# Shaping an antibody against RsfS

The target is ribosomal silencing factor RsfS from an unclassified Candidatus Omnitrophota bacterium. The site spans a strand surface, nearby loops and a helical edge.

Target sequence: MKAQQKIDLICKAAYGKKAEEIVIMEMNGRSSFCDCFILMSAPSTVRVRAIVDFIGESMKKKGLSLKHREGYAECTWVLLDYGEVVVHVFHHPTRLFYALENLWGDAPKRNFIK

Starting antibody Fv: VH: EVQLLESGGGLVQPGGSLRLSCAASGFTVSDSNMAWVRQAPGKGLEWVSLLKSYIDATYYADSVKGRFTISRDNSKNTLFLQMNRLRVEDTAVYFCVRLDQDYAFLFVLWGRGTLVTVSS VL: DIQMTQSPSTLSASVGDRVTMTCRASQTVENVLAWYQQKPGKAPKLLIYQASNLYSGIPSRFSGSGSGTEFTLTISSLQPDDVATYYCQQKLYTPTFGLGTKVEIK

Co-folded model of the target and the binder:
């Protein structure tokens, strides 16, 4: 599956579970471990878990496996590694959300539009 | 045995620089999220910096951003804190800390600390 | 940043007493709160995470409770080994600590 198809599936699943501020960052040479970050937020840790679970369910139905997951037990910042695409789901967009967005500050960014 | 040992603390004048080291044993620094936490003499605890190892990302408290740099040397299994433009209010014991993978900012393993004194 | 307020600042009790201390957050932190013990001259040690989960190796006389903005750490029967300062930490947001409750033996 191409990276853009993964991005579309992840963003659609996250949007369906009410993820907020879904931002796609093109890493293109700024990072050697992935092509793209997808950043998103939710107003509670319960919502973060719901978003993460639905992304995982949707990706599994397409035969796509998760390489690595961090932060799932607490759901304040969950990292999901799908290879070319790494997903970050934050509780409420705070300084950590913006700090991650700014680490590669000149990376091309776009908002998900359903 | 799993442990963290800080070094490099000392007396420095305001505006000076200092580099702290944290040698890890019993685990691999590059596989763990790591942090620095400080405690001014007789005071409470303050988070200083985070290295999120999987994505090689660094974060800083507002009080040190632009002056401090967290880094690591994987060949030496060592974490560093470069501290520049030091101020009197940076005087503290600095702890190297390993974080839990599933509980963000949960400080599960602490070193003994190294004292930094910023005074003229 | 979220302000964490601990009370009392100092607490004196006898061996065997039930000891309770509180931690208040300036806004809800859900249950994303940890407690640390720091004995004089030592590094802090994790006691409790997620408000009420006892960390591995910590004696069962320690317990935590609360959610939202108000949290409690309890020592069911104070021991001499429990002389320490206790810090709460919220980590729903950028982490912040309280100023601590110092526990002493009468």

HC and LC mark the binder's heavy and light chains, each numbered sequentially. All structures and binding effects are predictions and may be mistaken. Each round tests swaps on the working design, the best so far.

## Round 1

What do HC Y54N and LC Y93R do to predicted binding? It becomes much weaker.

HC Y54, in CDR-H2, lies against target H68, L79 and D81 and hydrogen-bonds to D81. LC Y93, in CDR-L3, rests on target H91. The variant cannot be placed reliably, and losing either ring could be responsible.

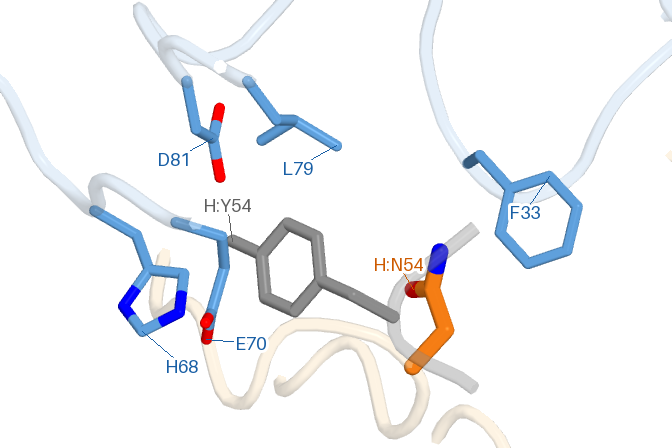
HC Y54N near target H68, L79 and D81, with the old side chain gray, the new one orange and target residues blue. These views use one predicted model apiece and draw its polar contacts as dashes; the text goes by what most predictions agree on, which may be fewer bonds.

## Round 2

Is the HC D102N, HC Y103K variant expected to bind worse? Yes, far worse.

In CDR-H3, HC D102 hydrogen-bonds to the backbone of target G71, Y72 and E74, while HC Y103 covers target A73 and E74. The swaps remove a carboxylate and a ring together, and no dependable pose remains to separate their effects.

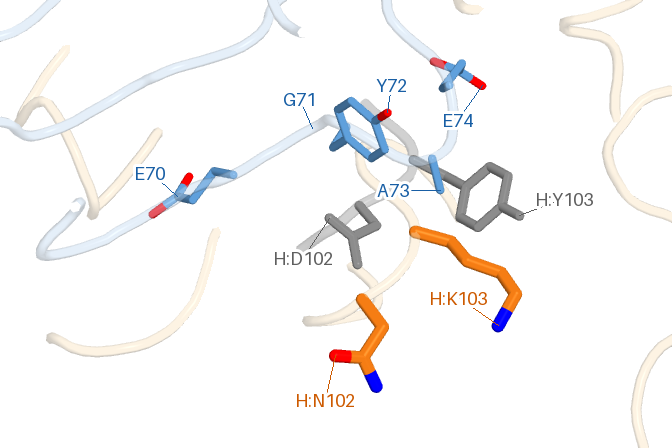
HC D102N and Y103K, laid onto the earlier pose, beside target E70 to E74.

## Round 3

Do HC Y103K, HC A104I and LC L92Y tend to improve or spoil modelled binding? They spoil it badly.

HC A104 hydrogen-bonds through its backbone to target E74, and LC L92 touches target H91. Larger residues may crowd both spots, and the HC Y103 ring is gone again, but the variant's placement is too uncertain to tell.

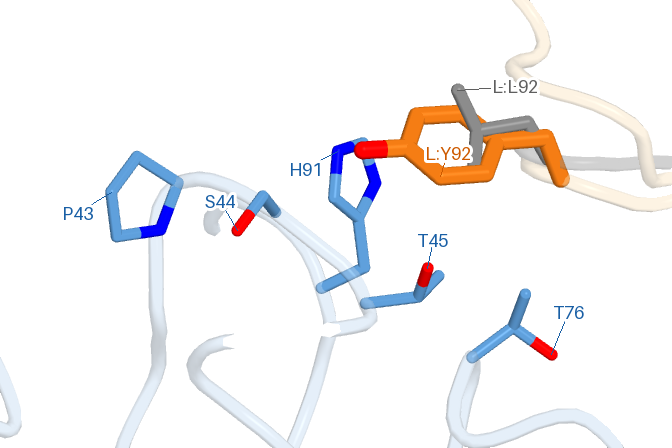
LC L92Y, laid onto the earlier pose, near target T45, T76 and H91.

## Round 4

How do HC A57K and HC D102F change predicted binding? They erode it sharply.

HC A57 only grazes target L103, so it has little contact to lose. Phenylalanine cannot reproduce the side-chain hydrogen bonds of HC D102, making it the likelier culprit, though no reliable complex emerges.

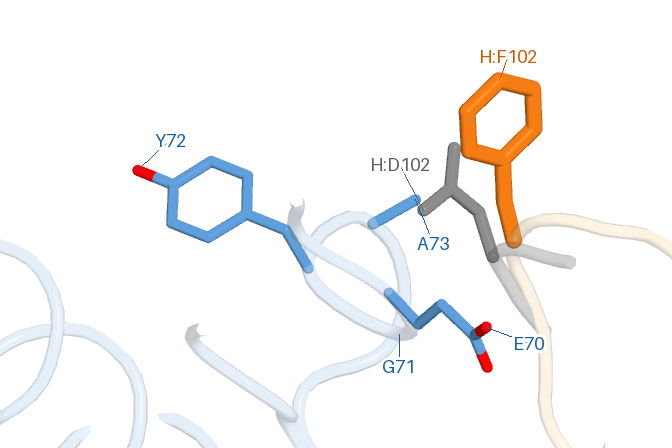
HC D102F, laid onto the earlier pose, beside target E70 to A73.

## Round 5

Would HC Y54R, HC Q101S and LC K91R make binding weaker or stronger? Weaker, the prediction says.

HC R54 forms a salt bridge with target D81 and a hydrogen bond to target H68, but leaves target L79. HC S101 loses glutamine's contact with target E70, while LC R91 preserves the salt bridge to target E74. HC D102 also loses its backbone bond to E74, and LC L92 leaves target H91. The losses seem to outweigh the gains, and the starting design stays.

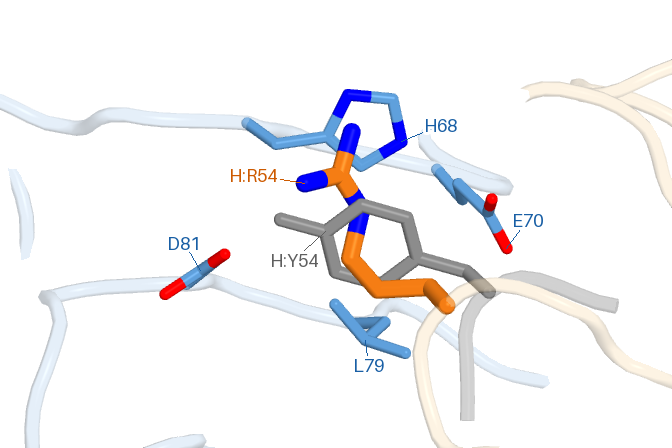
HC Y54R among target H68, E70, L79 and D81.

## Round 6

What follows for modelled binding from HC I55M, HC D102F and HC Y103R? It becomes much weaker.

HC I55 nestles against target F33, F37 and H88, a ring-lined patch suited to a hydrophobic residue. Methionine keeps that character, so suspicion falls more on the two CDR-H3 swaps. With no trustworthy pose, that remains an inference.

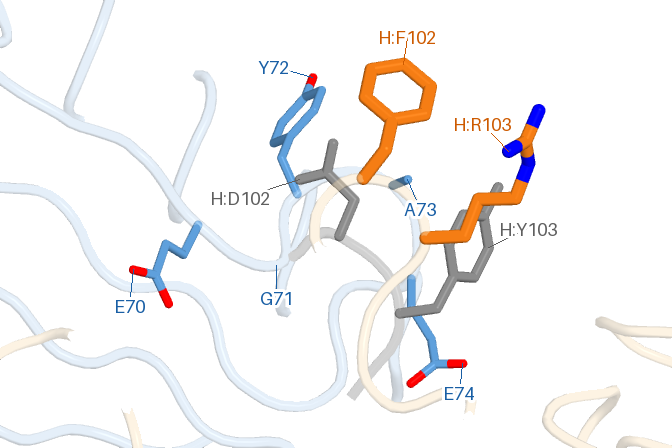
HC D102F and Y103R, laid onto the earlier pose, beside target E70 to E74.

## Round 7

Is the HC D102E, HC A104P variant predicted to bind worse? No, better.

Glutamate keeps the carboxylate and reaches farther, bonding to the backbone of target Y72 and A73 instead of G71 and Y72. Proline gives up alanine's backbone bond to target E74 but fits against G71 and E74, and may stiffen CDR-H3. Either could supply the gain, and both enter the working design.

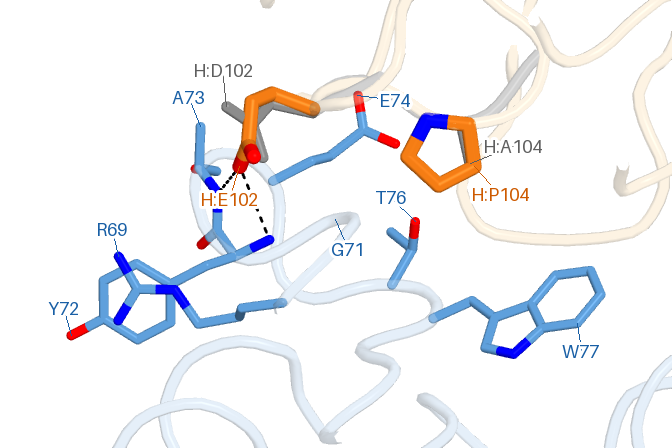
HC D102E and A104P near target G71 to E74 and W77.

## Round 8

Does HC E102H tend to help or harm predicted binding? It harms it greatly.

This lone swap leaves no credible pose. A carboxylate can accept hydrogen bonds from several backbone NH groups, as aspartate and glutamate appear to do along the target loop around Y72. Histidine's ring probably cannot match that arrangement.

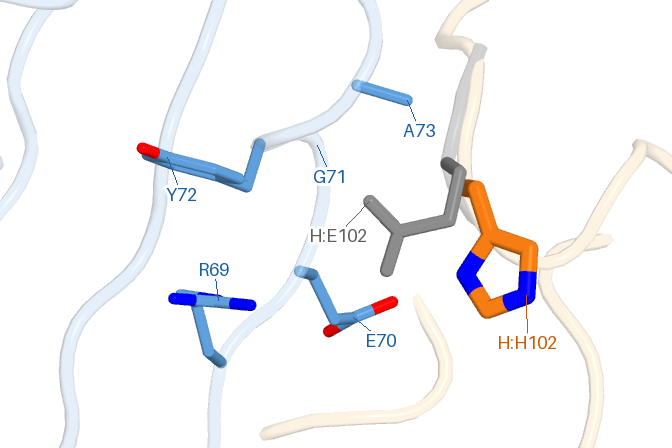
HC E102H, laid onto the earlier pose, beside target R69 to A73.

## Round 9

How do HC Y54K and LC Y93F alter computed binding? They erode it severely.

Lysine could pair with target D81, but lacks the flat face that HC Y54 now presents to target F33, H68 and L79. LC F93 keeps the ring that meets target H91 and drops only a hydroxyl. The variant finds no convincing placement, so neither swap can be singled out.

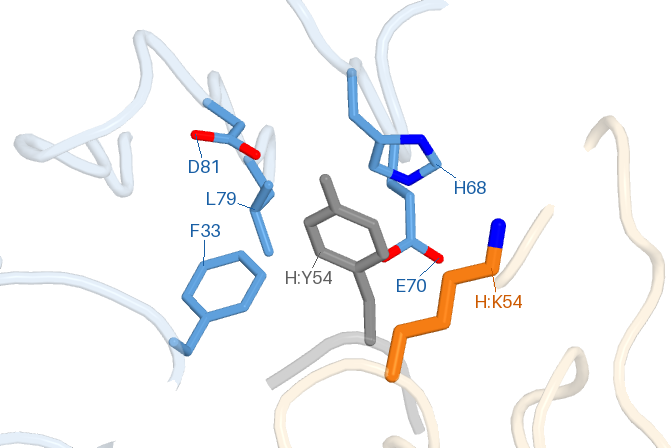
HC Y54K, laid onto the earlier pose, near target F33, H68, L79 and D81.

## Round 10

Would HC Y54R, HC Q101L and LC T94L weaken or strengthen binding? They are predicted to strengthen it.

HC R54 forms a salt bridge with target D81 while touching both H68 and L79. HC L101 retains glutamine's contact with target E70 and its backbone bond to G71. LC L94 reaches target Y98, where threonine only brushed target R95.

LC L92 gains contacts with target P93 and T94, LC E30 trades target T45 for H91, and HC D62 loses its salt bridge to target R95. All three swaps carry forward. Arginine also appeared in round 5, so its companions evidently matter.

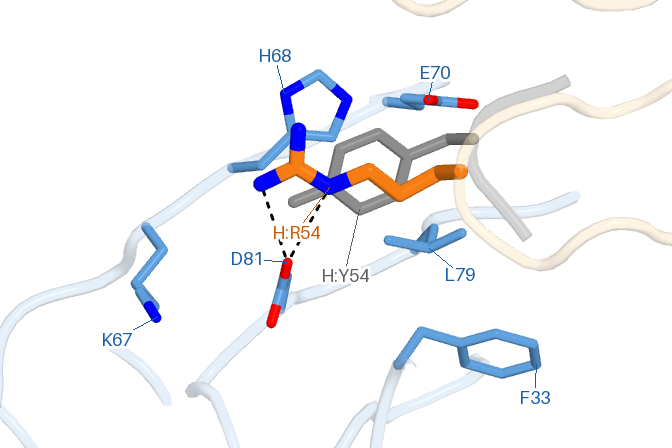
HC Y54R near target F33, H68, L79 and D81.

## Round 11

What consequence do HC D56E, HC L101F and HC E102S have for predicted binding? It becomes far weaker.

HC D56 merely skims target F33 and W104. Phenylalanine adds bulk beside target E70, and serine removes the carboxylate that holds the target loop. That last loss echoes round 8, but the pose is too doubtful to confirm a cause.

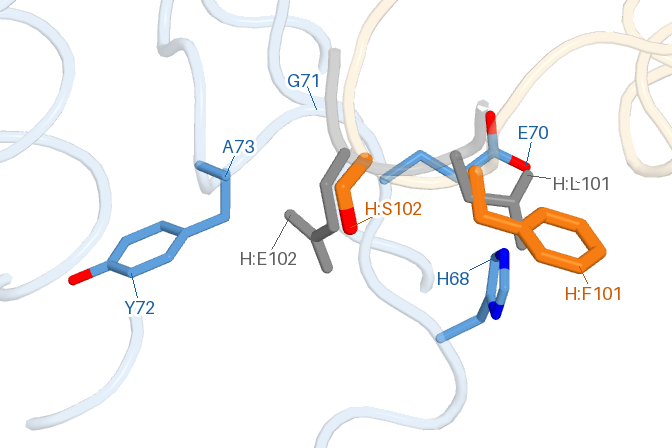
HC E102S and L101F near target H68 and E70 to A73.

## Round 12

Should the HC R54Y, HC E102D, LC L94T variant bind worse? Yes, by prediction.

All three restore starting residues. Tyrosine replaces the salt bridge to target D81 with a hydrogen bond, and aspartate returns to the backbone of target G71 and Y72. Threonine leaves target Y98 and only brushes F97, while LC L92 slips from target P93 to H91. At least one of the displaced residues seems to be contributing.

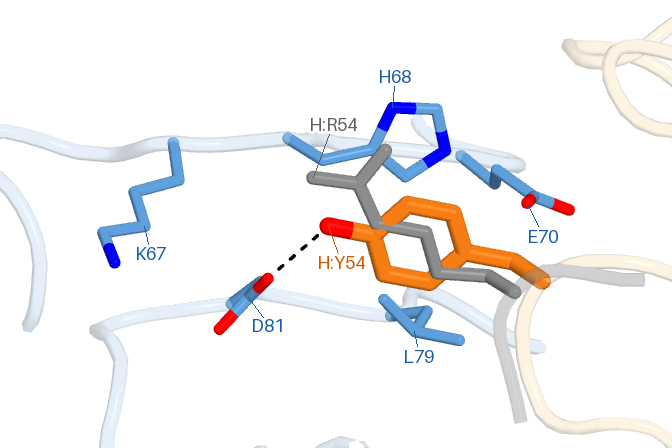
HC R54Y near target H68, L79 and D81.

## Round 13

Does HC R54N improve or spoil modelled binding? It spoils it badly.

This single swap leaves the complex without a reliable pose. Asparagine is probably too short to lie across target H68 and L79 and reach D81, as both arginine and tyrosine can. It may therefore have been enough to cause the drop in round 1.

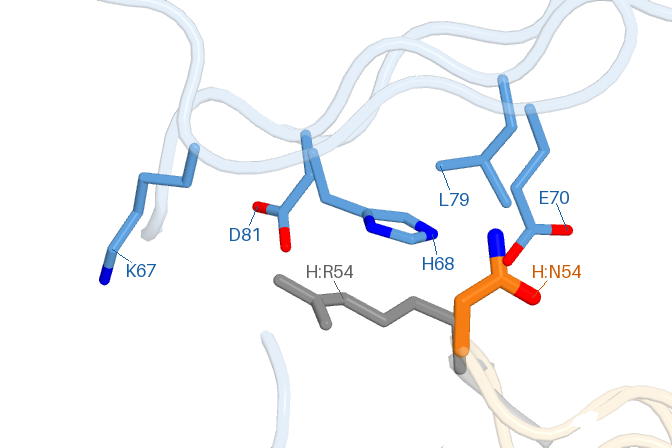
HC R54N, laid onto the earlier pose, near target H68, L79 and D81.

## Round 14

How do HC F105M and LC L92V change expected binding? They erode it.

HC F105 rests against target Y98, which methionine scarcely reaches. LC V92 keeps the backbone bond to target T94 but loses leucine's contact with P93. Both swaps thin the hydrophobic cover on the helical edge, a plausible shared cause.

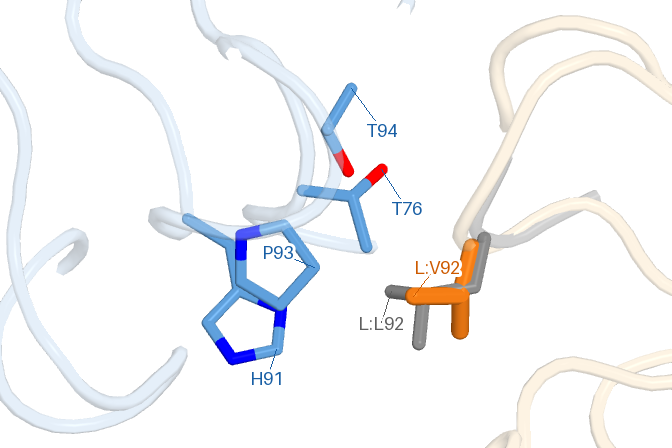
LC L92V near target H91, P93 and T94.

## Round 15

Would HC K52I bind more weakly or more strongly than the working design? More strongly, as modelled.

Lysine forms a salt bridge with target E70 and leans on target W77. Isoleucine keeps only the W77 contact. Nearby, HC R54 gains a hydrogen bond to target H68, and HC I55 meets W77 as HC Y59 leaves it. A nonpolar neighbor may suit the tryptophan better than a charge that is costly to strip of water. The swap is kept.

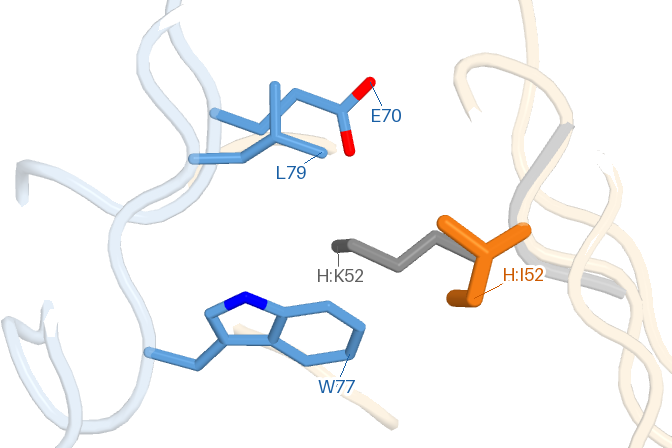
HC K52I near target E70, W77 and L79.

## Round 16

What do HC R54Y, HC L101S and HC E102D mean for predicted binding? It becomes much weaker.

Tyrosine touches target F33 but gives up the salt bridge to D81 and the hydrogen bond to H68. Aspartate shifts its bonds back to target G71 and Y72. Serine loses contact with target E70, as in round 5. New contacts, including HC W47 with target F97 and HC L50 with target Y98, do not compensate. The contacts only partly explain so large a drop.

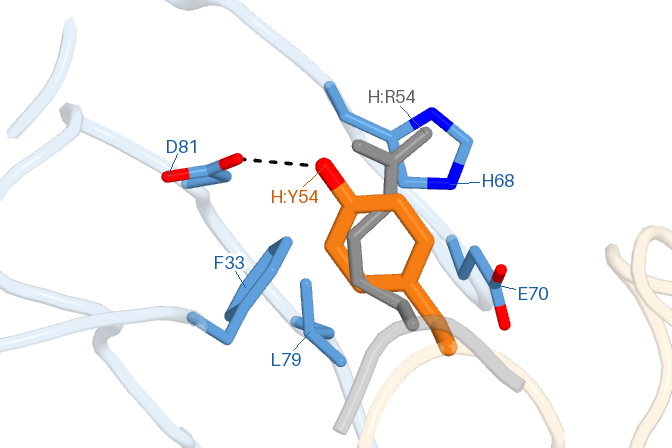
HC R54Y near target F33, H68, L79 and D81.

## What this target wants

The best design comes from round 15 and is predicted to bind far better than the start, with a confidently modelled interface. It carries HC K52I, Y54R, Q101L, D102E and A104P, plus LC T94L.

Final sequence: VH: EVQLLESGGGLVQPGGSLRLSCAASGFTVSDSNMAWVRQAPGKGLEWVSLLISRIDATYYADSVKGRFTISRDNSKNTLFLQMNRLRVEDTAVYFCVRLDLEYPFLFVLWGRGTLVTVSS VL: DIQMTQSPSTLSASVGDRVTMTCRASQTVENVLAWYQQKPGKAPKLLIYQASNLYSGIPSRFSGSGSGTEFTLTISSLQPDDVATYYCQQKLYLPTFGLGTKVEIK

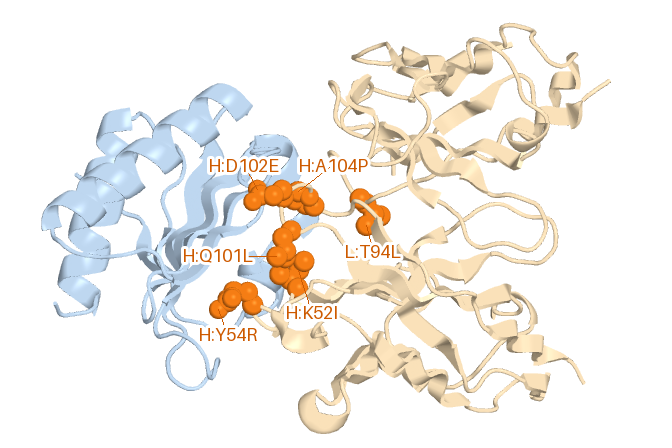
The final complex, with the target pale blue, the binder pale orange and the changed side chains as orange spheres.

At the target's G71 to E74 loop, the predictions favor a carboxylate at HC 102, with glutamate in the best design. Around it sit a leucine at HC 101 that reaches target E70, a tyrosine at HC 103, a proline at HC 104, and LC K91 paired with target E74.

On the strands, they favor hydrophobic residues at HC 52 and 55 against target W77 and its aromatic neighbors. HC 54 suits a long, flat-ended side chain such as arginine, spanning target H68, L79 and D81. On the helical edge, they favor HC F105 and leucines at LC 92 and 94, covering target P93, F97 and Y98.

The clearest things to avoid are histidine at HC 102 and asparagine at HC 54, each tested alone. Other uncharged residues at HC 102, lysine at HC 54, serine at HC 101 and basic residues at HC 103 also accompany weaker predicted binding, though only in combination with other swaps.